User: What surface does this 64-residue minibinder cover on ribosomal RNA large subunit methyltransferase H from Cyanophyceae?

Target: MAQSFPKVKIIAVGKVKKSWLKEGIALYAKRLPEIEMVEIKDSNKENEADKLLSLISAQDRLVVMAEYGKAYDSIAFANWLGREAFGTLVLFIGGPEGIGDRLRSHQSISLSAMTFPHEIARLVLLEQLYRAKTILNNGSYHK

Starting binder: HETAEERYQRLYKEMRELFEEIAREARKAGGENVEKKLKDMERALEELMAPLRKAVFEEARRNQ

Expert: Binder helix 1 lies against target Lys18, Trp20 and Glu23. Helix 2 runs from a hydrophobic patch around target Phe116, past Leu123 and Val124, to Tyr28 and Arg31. All structures and binding outcomes here are computed, not measured. Each step mutates the baseline, the best design so far.

User: What's the likely effect of p.Asp40Ala/p.Met41Phe?

Expert: Likely a gain in binding, so this becomes the baseline. In helix 2, Phe41 keeps methionine's contacts with target Phe116 and Pro117 and adds Met114 and Ile120, plausibly filling the patch better. Ala40 grazes target Met114, where aspartate had no stable partner. Either mutation could contribute.

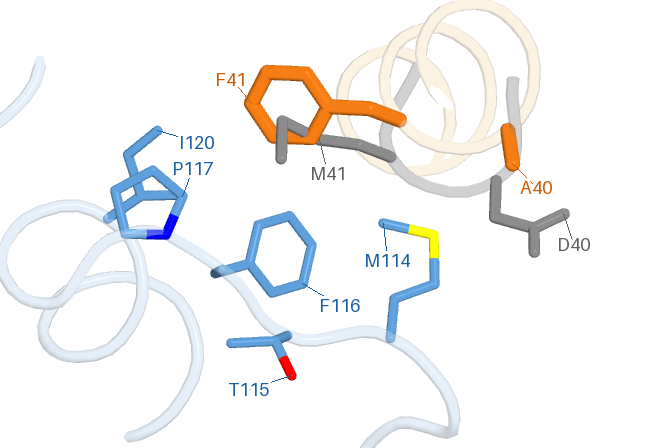
Close-up of p.Asp40Ala/p.Met41Phe, with old side chains gray, new ones orange and target residues, including Met114 and Phe116, blue. Throughout, dashed lines are the polar contacts of just the one model drawn; the text goes by what most predictions agree on, which may be fewer bonds.

User: Which direction does affinity move with p.Phe41Val/p.Glu58Arg?

Expert: Sharply downward, in the prediction. Valine loses the ring's packing and only brushes target Thr115. Farther along helix 2, Glu58 had a salt bridge to target Arg31 and a hydrogen bond to Tyr130; arginine loses both and puts two positive charges together.

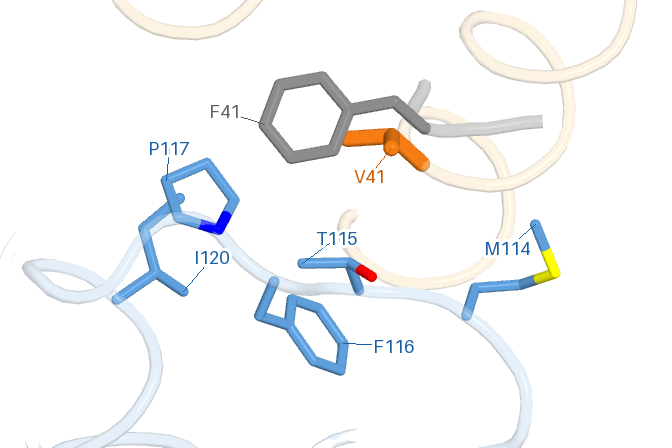
The p.Phe41Val site with target Thr115, Phe116 and Pro117.

User: Would dropping p.Glu14Arg/p.Leu45Glu from the panel mean missing a better binder?

Expert: No, predicted binding declines steeply. On helix 1, Arg14 still touches target Trp20 but loses glutamate's hydrogen bonds to Ser19 and the Trp20 backbone. On helix 2, Glu45 gives up leucine's contact with target Ile120, where a charge probably fits poorly.

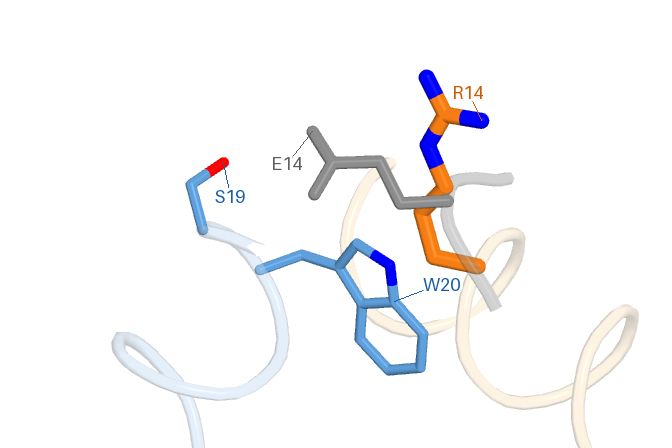
The p.Glu14Arg site with target Ser19 and Trp20.

User: Predict the outcome of p.Leu52Phe on complex formation.

Expert: It is predicted to be strongly disfavoured. This helix 2 position keeps its backbone hydrogen bond to target Tyr28, and the ring reaches Gly24 and Leu27. However, binder Glu59 loses its salt bridge to target Arg31, suggesting that the bulk shifts the helix.

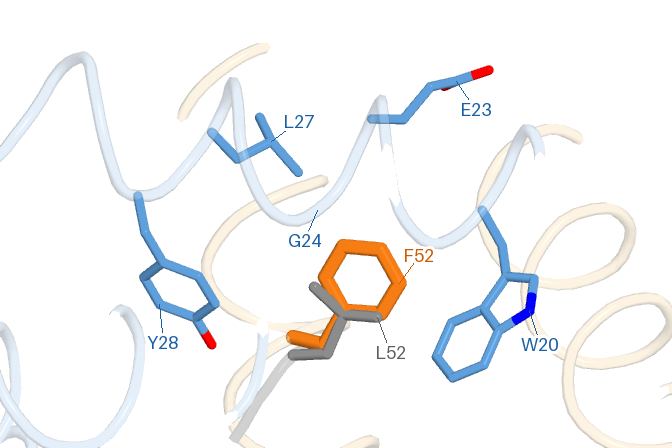
The p.Leu52Phe site with target Gly24, Leu27 and Tyr28.

User: Explain what p.Lys37Arg does to binding.

Expert: It enhances predicted binding and joins the baseline. Neither side chain at this helix 2 position holds a lasting target contact. Binder Leu52 gains packing against target Tyr28, but the contacts don't clearly explain the improvement.

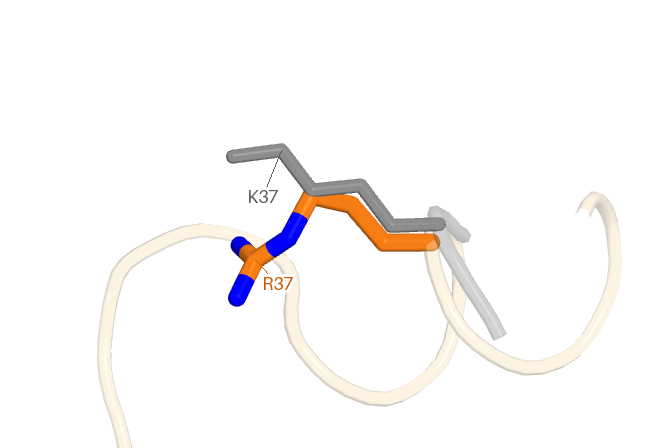
The p.Lys37Arg site, with no target residue near enough to draw.

User: Should I expect p.Phe41Leu/p.Glu58Arg to boost binding?

Expert: No, expect a large decline. Leu41 retains target Phe116 but loses Met114 and Pro117. Arg58 keeps the hydrogen bond to target Tyr130 this time, yet again replaces the Arg31 salt bridge with like charges. Reduced packing and repulsion could both matter.

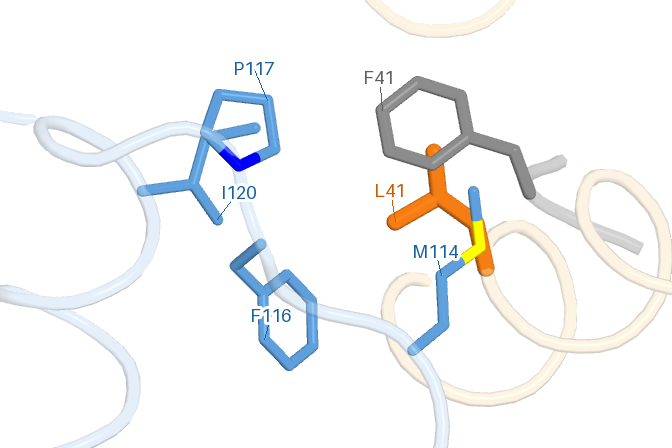
The p.Phe41Leu site with target Met114, Phe116 and Pro117.

User: What's the likely effect of p.Leu18Asp?

Expert: Likely no real change, and the baseline stays. On helix 1, leucine lay against target Lys18, Trp20 and Ile120. Aspartate forms a salt bridge with that lysine and a hydrogen bond with the tryptophan, perhaps offsetting the lost hydrophobic contact.

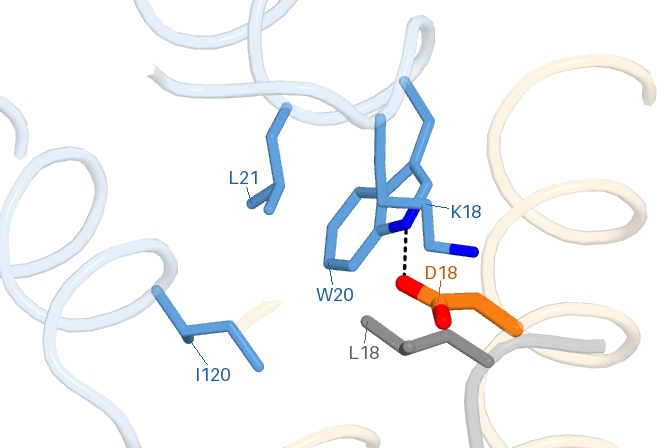
The p.Leu18Asp site with target Lys18, Trp20 and Ile120.

User: Which way does affinity move with p.Ala40Asp?

Expert: Far downward, as modelled. Restoring aspartate increases contact with target Met114, but holding a charge against a nonpolar side chain probably carries a desolvation cost. This step isolates position 40, showing that alanine matters even with Phe41 present.

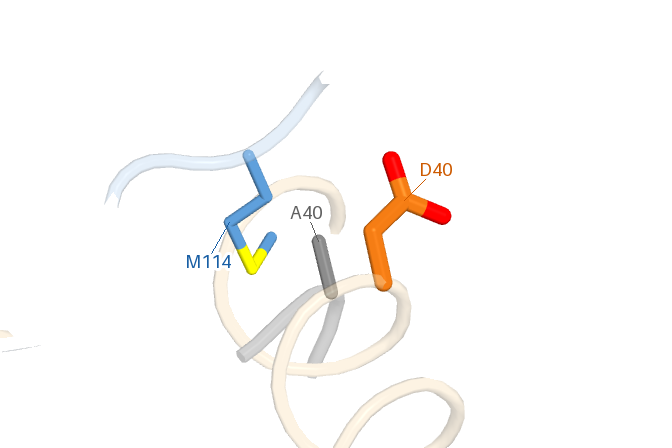
The p.Ala40Asp site with target Met114.

User: If I skip p.Phe41Leu/p.Ala44Phe, do I miss a better binder?

Expert: No, computed binding is much weaker. Phe44 keeps alanine's contacts with target Met114 and Phe116 and adds Val124, while Leu41 retains only target Met114. A ring one helical turn along apparently cannot replace the one at 41.

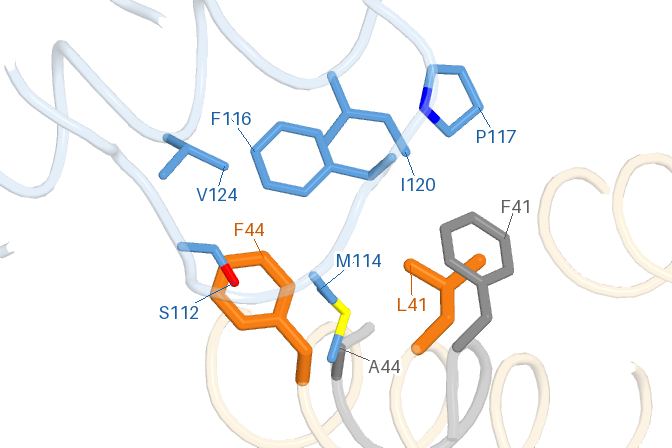
The p.Phe41Leu/p.Ala44Phe sites with target Met114, Phe116 and Val124.

User: Predict how p.Pro51Asp/p.Lys54Phe affects complex formation.

Expert: It is predicted to be disfavoured. In helix 2, Asp51 gains a salt bridge to target Arg131 but puts negative charge beside Glu127, which proline simply touched. Phe54 still contacts target Tyr141, but cannot make lysine's hydrogen bonds to the Tyr141 and Lys143 backbone.

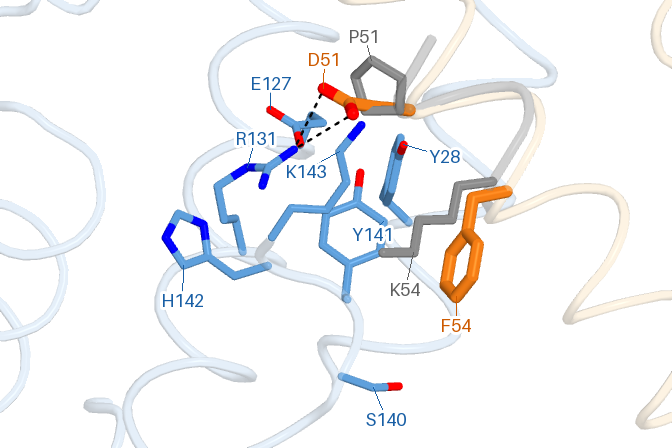
The p.Pro51Asp/p.Lys54Phe sites with target Glu127, Arg131 and Tyr141.

User: Explain what p.Met15Tyr/p.Pro51Lys does to binding.

Expert: It greatly impairs predicted binding. On helix 1, Tyr15 rests against target Trp20 as methionine did. Lys51 pairs with target Glu127 but approaches the positive Arg131. Either charge at 51 thus meets a like charge, a possible penalty, though the tyrosine may also contribute.

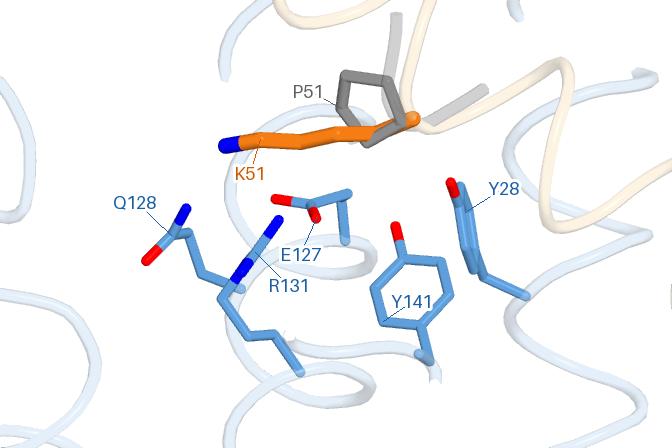
The p.Pro51Lys site with target Glu127 and Arg131.

User: Should I expect a boost from p.Leu48Arg/p.Val56Phe?

Expert: No, expect a steep decline. In helix 2, Leu48 sat against target Leu123 and Val124, and Val56 skimmed target Leu27. Burying arginine could be costly, but the mutant cannot be placed reliably on the target, so its contacts are unknown.

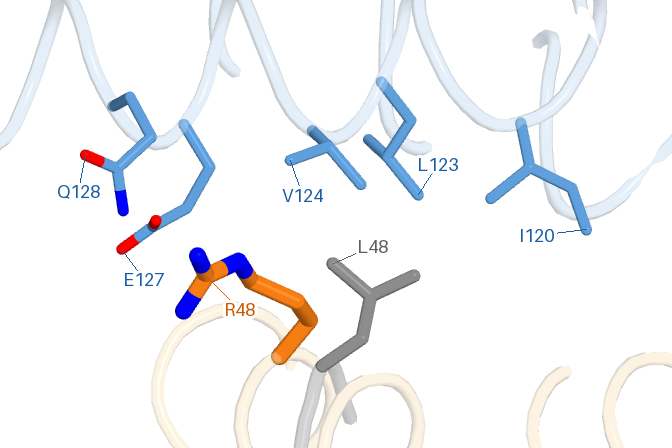
The p.Leu48Arg site with target Leu123 and Val124.

User: What's the likely effect of p.Pro51Ala/p.Ala55Val?

Expert: Likely a gain, and both enter the baseline. Val55 extends alanine's packing from target Tyr28 to Leu27 and Arg31, though a backbone hydrogen bond to that arginine goes. Ala51 keeps proline's contacts with target Tyr28 and Glu127 and may suit a helix better. This step doesn't separate their contributions.

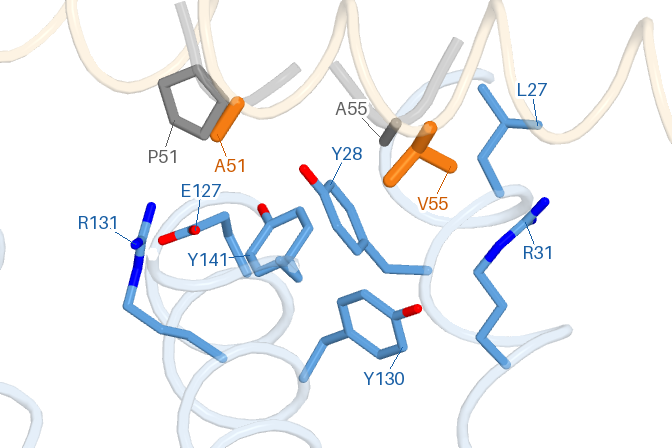
The p.Pro51Ala/p.Ala55Val sites with target Leu27, Tyr28, Arg31 and Glu127.

User: Which direction does affinity move with p.Arg7Met?

Expert: Predicted affinity stays about level, so the baseline keeps arginine. On helix 1, Arg7 lay against target Glu23 and Leu27, forming a salt bridge with the former; methionine only grazes them. Binder Arg10 also pairs with target Glu23, which may cushion the loss.

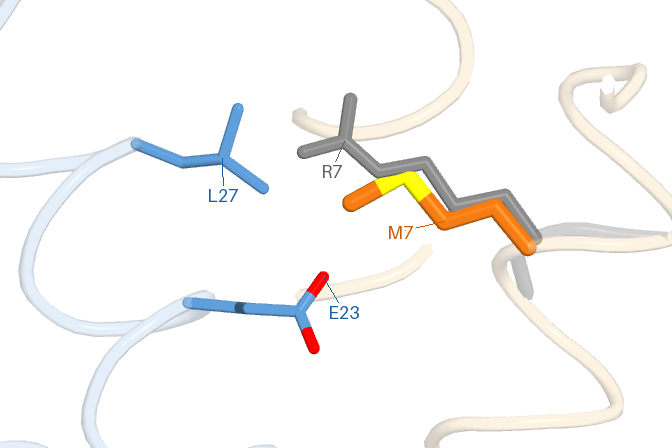
The p.Arg7Met site with target Glu23 and Leu27.

User: Would leaving out p.Ala51Glu/p.Lys54Glu cost me a better binder?

Expert: No, modelled binding falls sharply. Glu51 bridges to target Arg131, but sits beside the negative Glu127 and loses the backbone hydrogen bond to Tyr28. Glu54 gives up lysine's whole hold on the target loop at Tyr141 and Lys143.

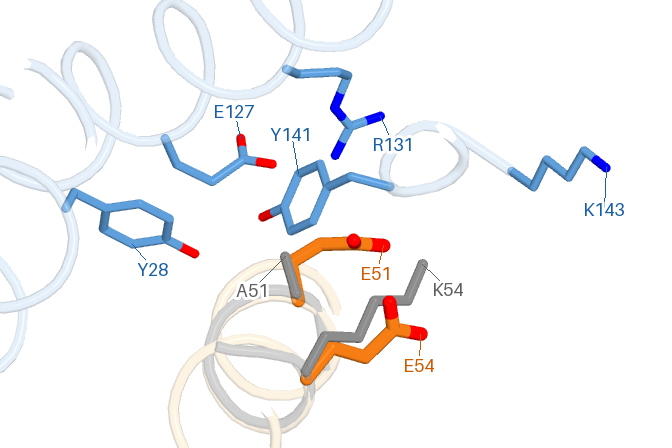
The p.Ala51Glu/p.Lys54Glu sites with target Glu127, Arg131, Tyr141 and Lys143.

User: Predict the outcome of p.Leu18Asp/p.Val55Arg on complex formation.

Expert: It is predicted to be roughly unaffected, and the baseline stands. Asp18 again trades hydrophobic packing for polar bonds to target Lys18 and Trp20. Arg55 loses target Leu27 and brings like charge near Arg31, but hydrogen-bonds to Tyr28 and reaches Tyr130. These changes may balance.

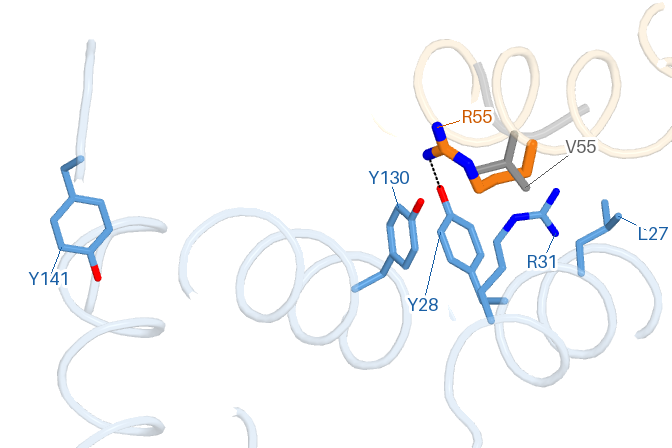
The p.Val55Arg site with target Tyr28, Arg31 and Tyr130.

User: Explain what p.Ala51Gln/p.Val55Ala does to binding.

Expert: It severely impairs predicted binding. Ala55 loses valine's packing against target Leu27 and Arg31. Gln51 adds a hydrogen bond to target Arg131 and touches Tyr141, while binder Lys54 loses that tyrosine, so glutamine may be crowding its neighbour.

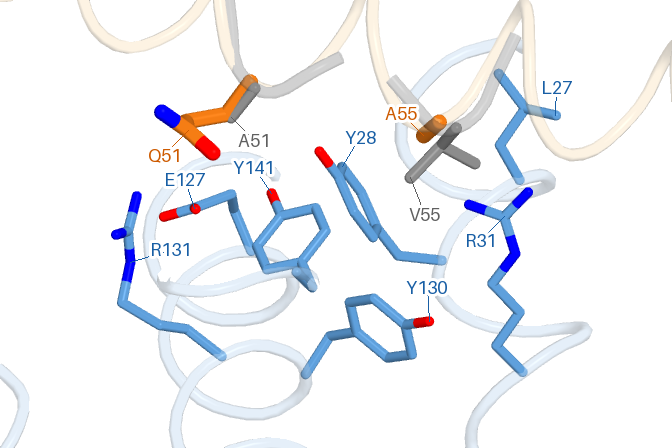
The p.Ala51Gln/p.Val55Ala sites with target Leu27, Arg31, Arg131 and Tyr141.

User: Which design is best overall?

Expert: The one carrying p.Lys37Arg/p.Asp40Ala/p.Met41Phe/p.Pro51Ala/p.Ala55Val. It is predicted to bind far better than the start, with a confidently modelled interface.

Final binder: HETAEERYQRLYKEMRELFEEIAREARKAGGENVEKRLKAFERALEELMAALRKVVFEEARRNQ

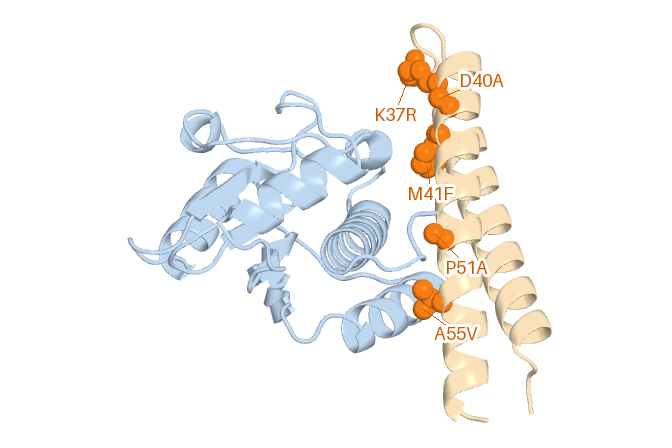
The final complex, with the target pale blue, the binder pale orange and side chains differing from the start as orange spheres.

User: What does this target want from a binder?

Expert: The predictions favour a nonpolar face on helix 2: Phe41 on the target's Phe116 patch, alanine rather than aspartate at 40, and leucines at 45, 48 and 52. They also favour small Ala51 together with Val55, which covers target Leu27, Tyr28 and Arg31. Binder Arg37 helps for unclear reasons.

Around that face, they favour keeping binder Glu14 by target Ser19, binder Lys54 by the target's Tyr141 loop, and binder Glu58 opposite target Arg31, although each of these changes only alongside another mutation. Binder positions 7 and 18 are more forgiving, and 55 tolerates arginine alongside Asp18.

They argue against a ring at binder position 52 and, on evidence from paired mutations, against smaller side chains at 41, charges at 45 or 48, and charged or long polar residues at 51. Added contacts alone do not ensure better predicted binding, so check what a new side chain displaces and which charges it approaches.